# Reshaping a minibinder against a Ktedonobacterales DUF4158 protein

The binder covered a surface made mostly of loops, bordered by one face of a helix, where aromatic side chains lay among polar and charged ones. That surface belonged to a DUF4158 domain-containing protein from Ktedonobacterales, and the binder was an 81-residue miniprotein. All structures and binding effects described here were computed, and none was measured.

Target sequence: MKCQWEHEELIEHWILSAWDQAQVGNKTGATRLGFAVLLKFFQRKGRFPFFKNEIPGGIISFVATQVGVEPSEYLQYDWQGRTIEYHRALIRKALGFKESSQEDAAHATVAHDRSASARTSR

Starting binder: KIIVDLKDAEIKEIETDKGKYIFIRKGKDVYLFLEKDGELYLVGYNKGLDRDYTLEEIVEVFKESPENYQYPLDIEFEIIQ

Folding the sequences together gives this model.
Amino acid sequence: MKCQWEHEELIEHWILSAWDQAQVGNKTGATRLGFAVLLKFFQRKGRFPFFKNEIPGGIISFVATQVGVEPSEYLQYDWQGRTIEYHRALIRKALGFKESSQEDAAHATVAHDRSASARTSR
Amino acid sequence: KIIVDLKDAEIKEIETDKGKYIFIRKGKDVYLFLEKDGELYLVGYNKGLDRDYTLEEIVEVFKESPENYQYPLDIEFEIIQ
Repeated sequence: MKCQWEHEELIEHWILSAWDQAQVGNKTGATRLGFAVLLKFFQRKGRFPFFKNEIPGGIISFVATQVGVEPSEYLQYDWQGRTIEYHRALIRKALGFKESSQEDAAHATVAHDRSASARTSR
Repeated sequence: KIIVDLKDAEIKEIETDKGKYIFIRKGKDVYLFLEKDGELYLVGYNKGLDRDYTLEEIVEVFKESPENYQYPLDIEFEIIQ
């Protein structure tokens, strides 16, 4: 039962789209993996993780495969400092600009409380 | 190395069968310690929450997967006041 739900969770929420891959860009190693994980987590949950270890290792490995990085590189992604702050800001801007210009475009992959179409409250 | 500055920090503790978990929020930074057998272990942290979450909200996320927070992180810490 849990294995089936974990598989569906990965496929439905943790596959990187072409847009996601474009956001990941030319980052490498730990930076590439950490960014991709933060991006997908934010899309899934509507927030960034409270803790580095909030994200199960199976999800880390699934994302790592898609971006061509060894899963162990995640250990090297610094959960403090300027890099992760920069990545969080980039992700907020990319998704916030998209939502702002389209008024919470309500992507099916965004948290359900923000899944309204292009209409937004003012 | 993680520097945990307790001045003006908000602290919430919960007792569990694995020990006492200590949640510390300092501005936008959060730290999670496990106190067990007289030892203090850093088991979670985040430097830069993206909005003002309450410690109660953070505790609820911990409760969703408490098994993730039973082992020390491989990072050094220093507590200051």

In the starting model, binder residues Val30, Leu32, Leu49, Tyr53, Ile58, Val61 and Tyr69 gathered around the target's Phe50 and Phe51. The binder's fifth strand ran past target Asn53, Trp79, Gln80 and Arg88, with its own Asn46 hydrogen-bonded to the target backbone. Each new design was made from the best so far, the working design, and compared with it.

## p.Lys47Glu and p.Phe62Val

With p.Lys47Glu and p.Phe62Val together, predicted binding was much stronger. Binder Lys47, on the fifth strand, had rested against target Gln80 and made a backbone hydrogen bond to target Arg88; the glutamate only grazed them. In the binder's helix, Phe62 had made no lasting contact, whereas the smaller valine reached target Phe51.

Elsewhere, binder Arg51 bonded to the backbone of target Gly46 and binder Tyr69 met target Glu54, while binder Gly48 and Asn68 lost hydrogen bonds. A better fit around the target's Phe51 and a more suitable charge near its arginines may both have helped, but this design could not separate them. Both changes were carried forward.

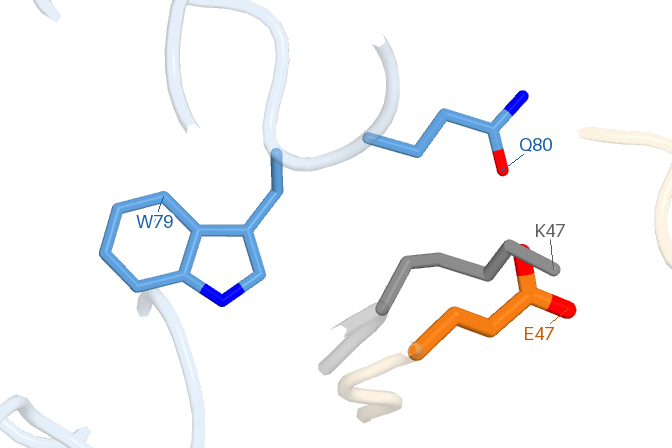
The p.Lys47Glu change beside target Trp79 and Gln80, with the old side chain gray, the new one orange and target residues blue. The close-ups each come from a single predicted structure, whose polar contacts are dashed; the text goes by what most predictions agree on, which may be fewer bonds.

## p.Val30Gln and p.Val61Ala

The calculation strongly disfavored p.Val30Gln combined with p.Val61Ala. Binder Val30, on the fourth strand, had touched target Phe51, and Val61, in the binder's helix, had lain against target Phe50 and Glu54. The variant could not be placed reliably, so its contacts were unknown. A polar amide and a shortened side chain could each have spoiled the nonpolar cover over the rings. Neither was kept.

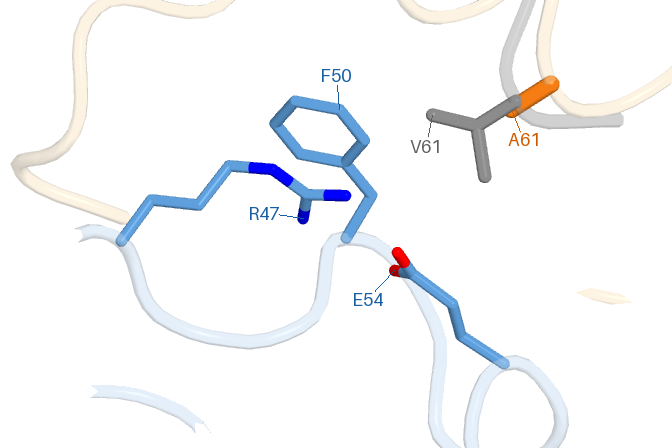
The p.Val61Ala change near target Arg47, Phe50 and Glu54, with the variant laid onto the earlier pose.

## p.Leu32Tyr

By the model, p.Leu32Tyr made the design far less likely to bind. The leucine had reached from the binder's fourth strand to target Phe51, and with tyrosine no trustworthy pose emerged. The site probably lacked room for a rigid ring with a hydroxyl at its tip. Leucine stayed.

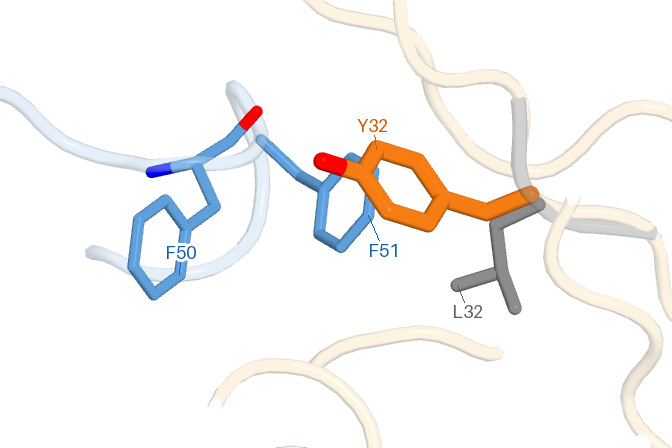
The p.Leu32Tyr variant laid onto the earlier pose, beside target Phe50 and Phe51.

## p.Asn46Ala and p.Asp50Gly

Predicted binding was much weaker after p.Asn46Ala and p.Asp50Gly. Binder Asn46 had hydrogen-bonded to the backbone of target Pro49 and Phe50; alanine, lacking the amide, simply touched target Phe51. Asp50, in a binder loop, had leaned on target Phe48 and formed a salt bridge with target Arg92, and glycine held no steady contact.

The binder shifted, and its Arg51 left target Gly46 for a salt bridge with target Glu85. The new contacts apparently did not repay the lost polar ones, though the cost could not be divided between the changes. Both were dropped.

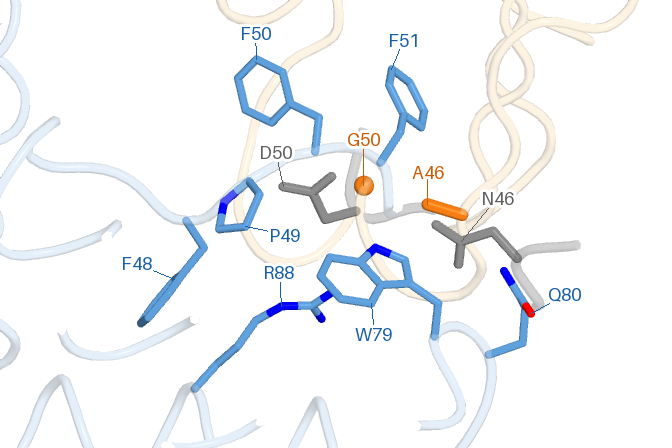
The p.Asn46Ala and p.Asp50Gly changes among target Phe48, Pro49, Phe50, Phe51 and Arg88.

## p.Arg25Lys

The conservative change p.Arg25Lys was favored by the calculation. Neither side chain, on the binder's third strand, made steady contact with the target. Some contacts even disappeared: binder Tyr45 left target Trp79, and binder Asn46 lost its bond to target Pro49 and its packing against target Phe50. The contacts did not explain the gain. Lys25 joined the working design.

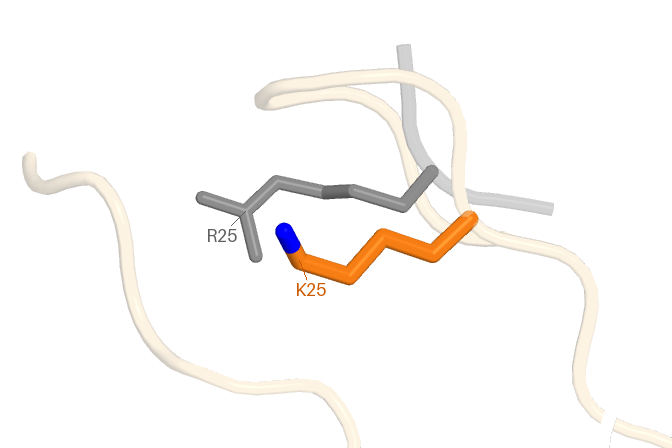
The p.Arg25Lys change, with no target residue near enough to draw.

## p.Arg51Glu and p.Tyr69Asn

A design carrying p.Arg51Glu and p.Tyr69Asn, both in loops, was far less likely to bind, by the model. Binder Arg51 had sat close to the like charge of target Arg92, and glutamate turned that encounter into a salt bridge. Binder Tyr69, however, had spread across target Phe51, Asn53 and Glu54, which asparagine scarcely reached. Losing the ring plausibly outweighed the better charge pairing, although neither change was tried alone. The pair was discarded.

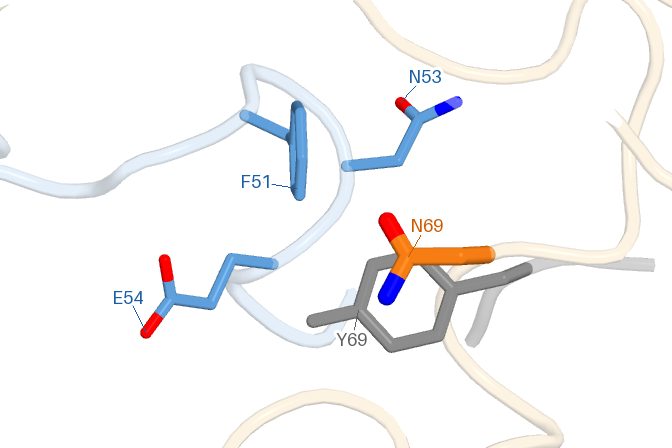
The p.Tyr69Asn change beside target Phe51, Asn53 and Glu54.

## p.Ser65Asn

Predicted binding was essentially unchanged by p.Ser65Asn. One small polar residue replaced another in a binder loop, and neither engaged the target steadily. The working design kept its serine.

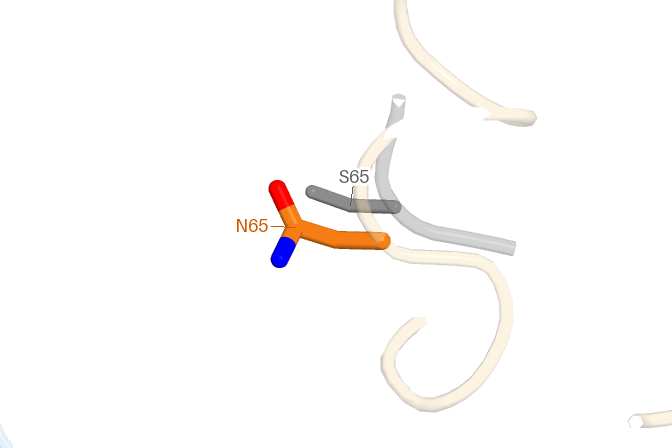
The p.Ser65Asn change, with no target residue within drawing distance.

## p.Val43Leu

The calculation disfavored p.Val43Leu. This residue of the binder's fifth strand bonded to target Asn53 through its backbone, and leucine did the same. Binder Tyr45 and Asn46 even regained their earlier contacts with target Trp79, Pro49 and Phe50, so the interface offered no clear explanation. Valine's β-branched shape may simply have suited the strand better, and it was retained.

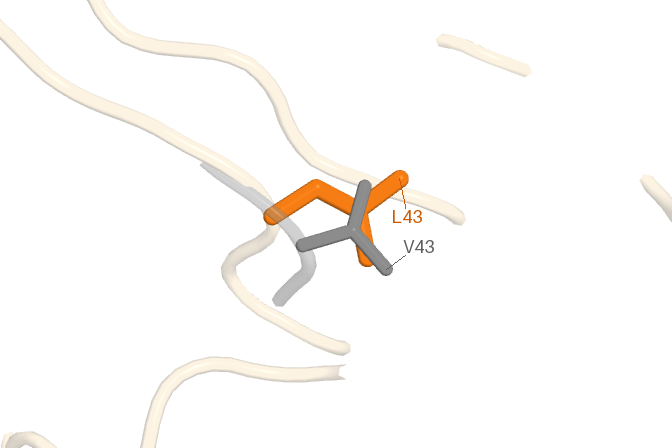
The p.Val43Leu change, with no target residue close enough to be shown.

## p.Ile58Phe

With p.Ile58Phe, predicted binding became much weaker. From the binder's helix, the new ring touched target Phe50 and Phe51 as isoleucine had, but binder Leu32 and Val62 both lost contact with that Phe51. The extra bulk seemed to hold its neighbors away from the target. Isoleucine remained.

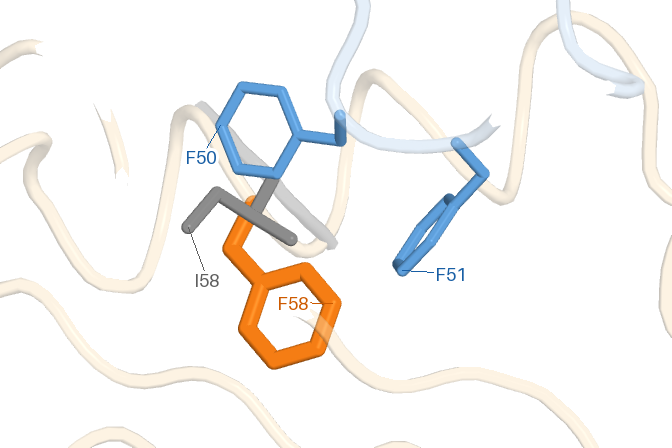
The p.Ile58Phe change at target Phe50 and Phe51, with the old binder laid onto the new pose.

## p.Asp50Ser

The model rated the p.Asp50Ser design less likely to bind. The binder's aspartate had touched target Phe48 and paired with target Arg92, while serine only brushed the arginine. Because this change came alone, it suggested more directly that a carboxylate was useful in this loop. Aspartate was kept.

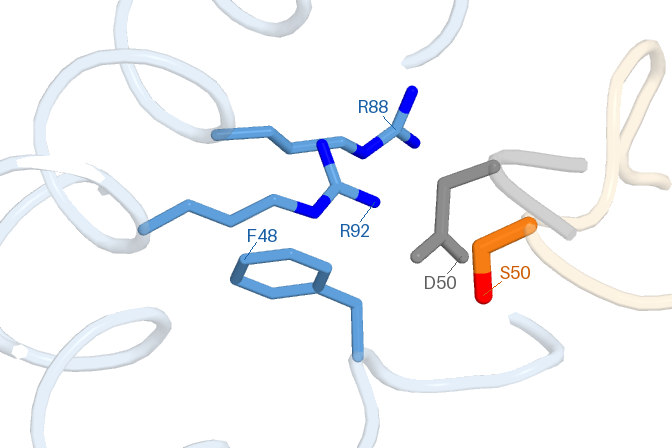
The p.Asp50Ser change near target Phe48, Arg88 and Arg92.

## p.Val61Tyr

Predicted binding was weaker with p.Val61Tyr. The tyrosine preserved this helix position's contacts with target Phe50 and Glu54 and added a hydrogen bond to the latter. Yet the binder moved, gaining a backbone pairing between its Tyr45 and target Lys52 while its Tyr45, Tyr53 and Tyr69 came away from target Gln80, Arg47 and Asn53, respectively. The large ring probably forced a poorer overall fit, and the change was set aside.

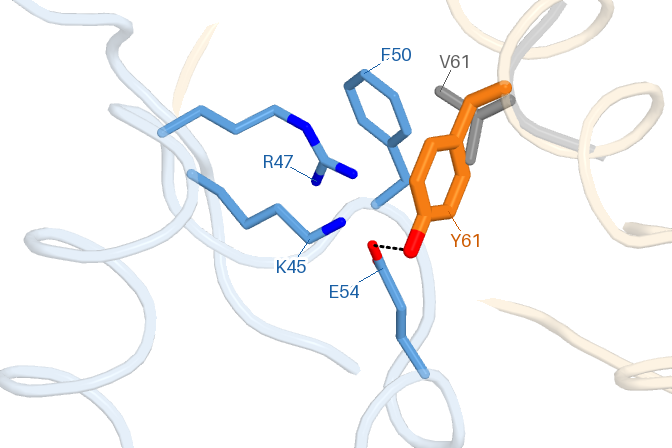
The p.Val61Tyr change among target Lys45, Arg47, Phe50 and Glu54, with the old binder laid onto the new pose.

## p.Tyr69Phe

By the model, p.Tyr69Phe made the design more likely to bind. Without its hydroxyl, the loop's ring still covered target Phe51, Asn53 and Glu54. Binder Asn68 gained a hydrogen bond to the backbone of target Glu54 and binder Asp50 met target Arg88, although binder Val62 slipped off target Phe51. The ring appeared to be the useful part, and the hydroxyl may have been costly to bury or awkward for the loop. Phe69 entered the working design.

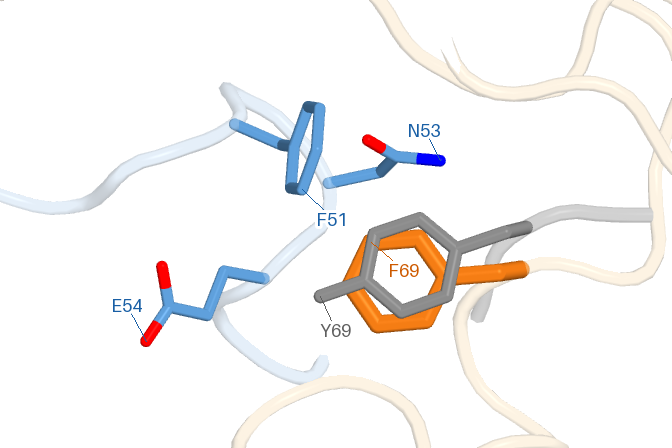
The p.Tyr69Phe change beside target Phe51, Asn53 and Glu54.

## p.Thr54Ser

The calculation was about indifferent to p.Thr54Ser. The change removed a methyl group from a binder loop position that had no lasting target contact before or after. Threonine stayed in place.

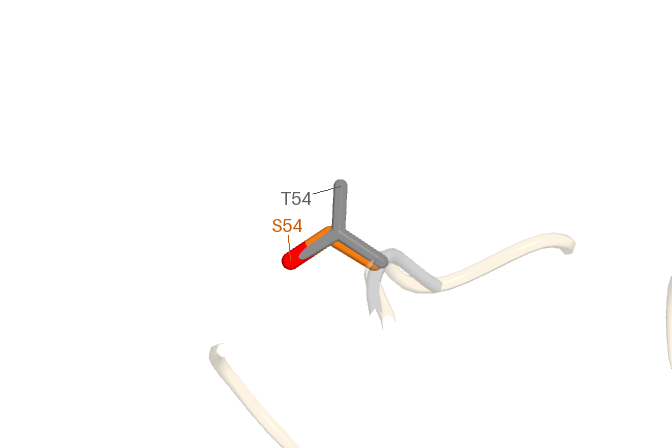
The p.Thr54Ser change, with no target residue near enough to appear.

## p.Asn46Ile

The p.Asn46Ile design was disfavored by the calculation. On the binder's fifth strand, asparagine had bonded to the backbone of target Phe50 and rested against target Trp79. Isoleucine touched that phenylalanine but had no side-chain group for hydrogen bonding. Binder Val43 and Asn68 also lost their bonds to target Asn53 and Glu54, respectively, while binder Tyr45 gained one to target Gln80. Nonpolar contact seemed a poor substitute for the amide, which was retained.

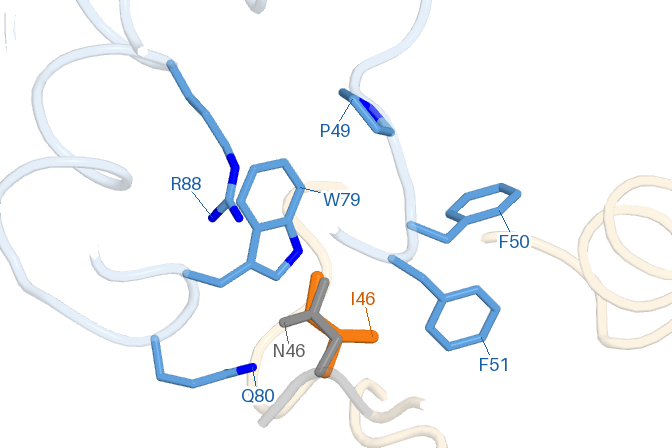
The p.Asn46Ile change among target Pro49, Phe50, Phe51, Trp79, Gln80 and Arg88.

## p.Glu47Lys

Restoring the original residue with p.Glu47Lys weakened predicted binding. Either residue bonded to target Gln80 through the strand's backbone, though with lysine, binder Asn68 lost its bond to target Glu54. This reversal isolated a contribution from the glutamate, at least in this background. Longer-range electrostatics was a reasonable explanation, since the target patch carried Arg47, Arg88 and Arg92. Glutamate stayed.

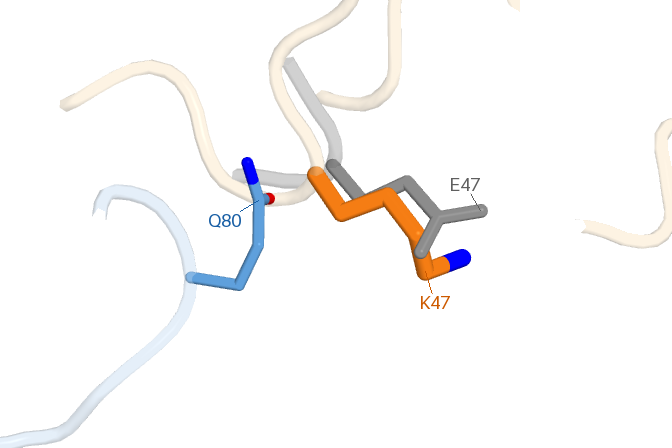
The p.Glu47Lys change next to target Gln80.

## p.Ile58Gln

After p.Ile58Gln, the design was far less likely to bind, by the model. Isoleucine had spanned target Phe50 and Phe51 from the binder's helix, whereas glutamine reached only the first. The pose shifted, bringing binder Tyr45 and Asn46 against target Lys52 and taking that tyrosine off target Gln80. Together with the phenylalanine result, this implied that the position needed both nonpolar character and a compact shape. The change was not kept.

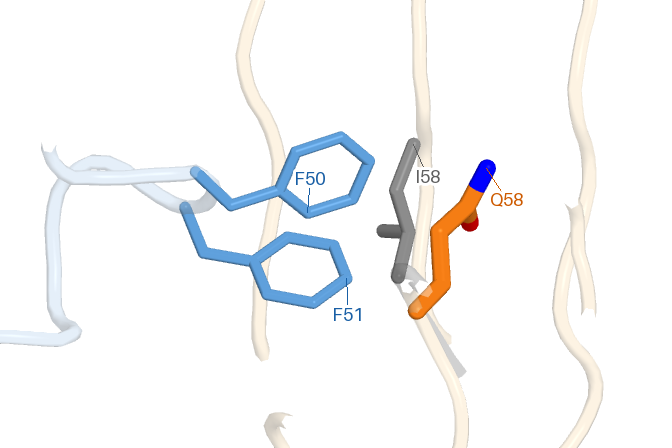
The p.Ile58Gln change at target Phe50 and Phe51.

## The final design: p.Arg25Lys, p.Lys47Glu, p.Phe62Val and p.Tyr69Phe

The best design carried these four changes. Its predicted binding was much stronger than that of the starting binder, and its interface was modelled with confidence.

Final binder: KIIVDLKDAEIKEIETDKGKYIFIKKGKDVYLFLEKDGELYLVGYNEGLDRDYTLEEIVEVVKESPENFQYPLDIEFEIIQ

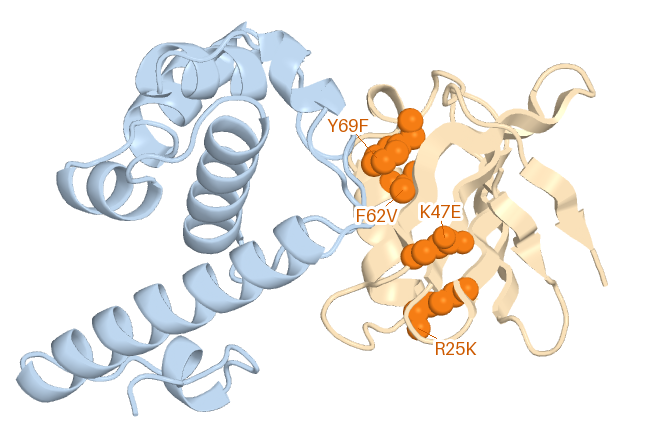
The whole final complex, with the target pale blue, the binder pale orange and side chains that differ from the start as orange spheres.

## What this target wanted from a binder

The predictions favored a close-fitting nonpolar pocket around target Phe50 and Phe51, built from binder Val30, Leu32, Leu49, Tyr53, Ile58, Val61 and Phe69. Aliphatic side chains suited binder positions 32, 58 and 61, where aromatic replacements were disfavored. Position 69 did best with a plain phenyl ring. Every design that put a polar amide into this pocket fared much worse, though only the change at 58 was tested alone.

Around the pocket, the calculation preferred binder Asn46 for bonding to the target backbone, Asp50 for pairing with target Arg92, glutamate over lysine at 47 and valine over leucine at 43. Binder Lys25 was favored for no visible reason, and the value of binder Val62 was never isolated. Overall, the predictions argued against crowding the pocket, making it polar or removing the amide and acidic groups at its rim, even when new contacts appeared in exchange.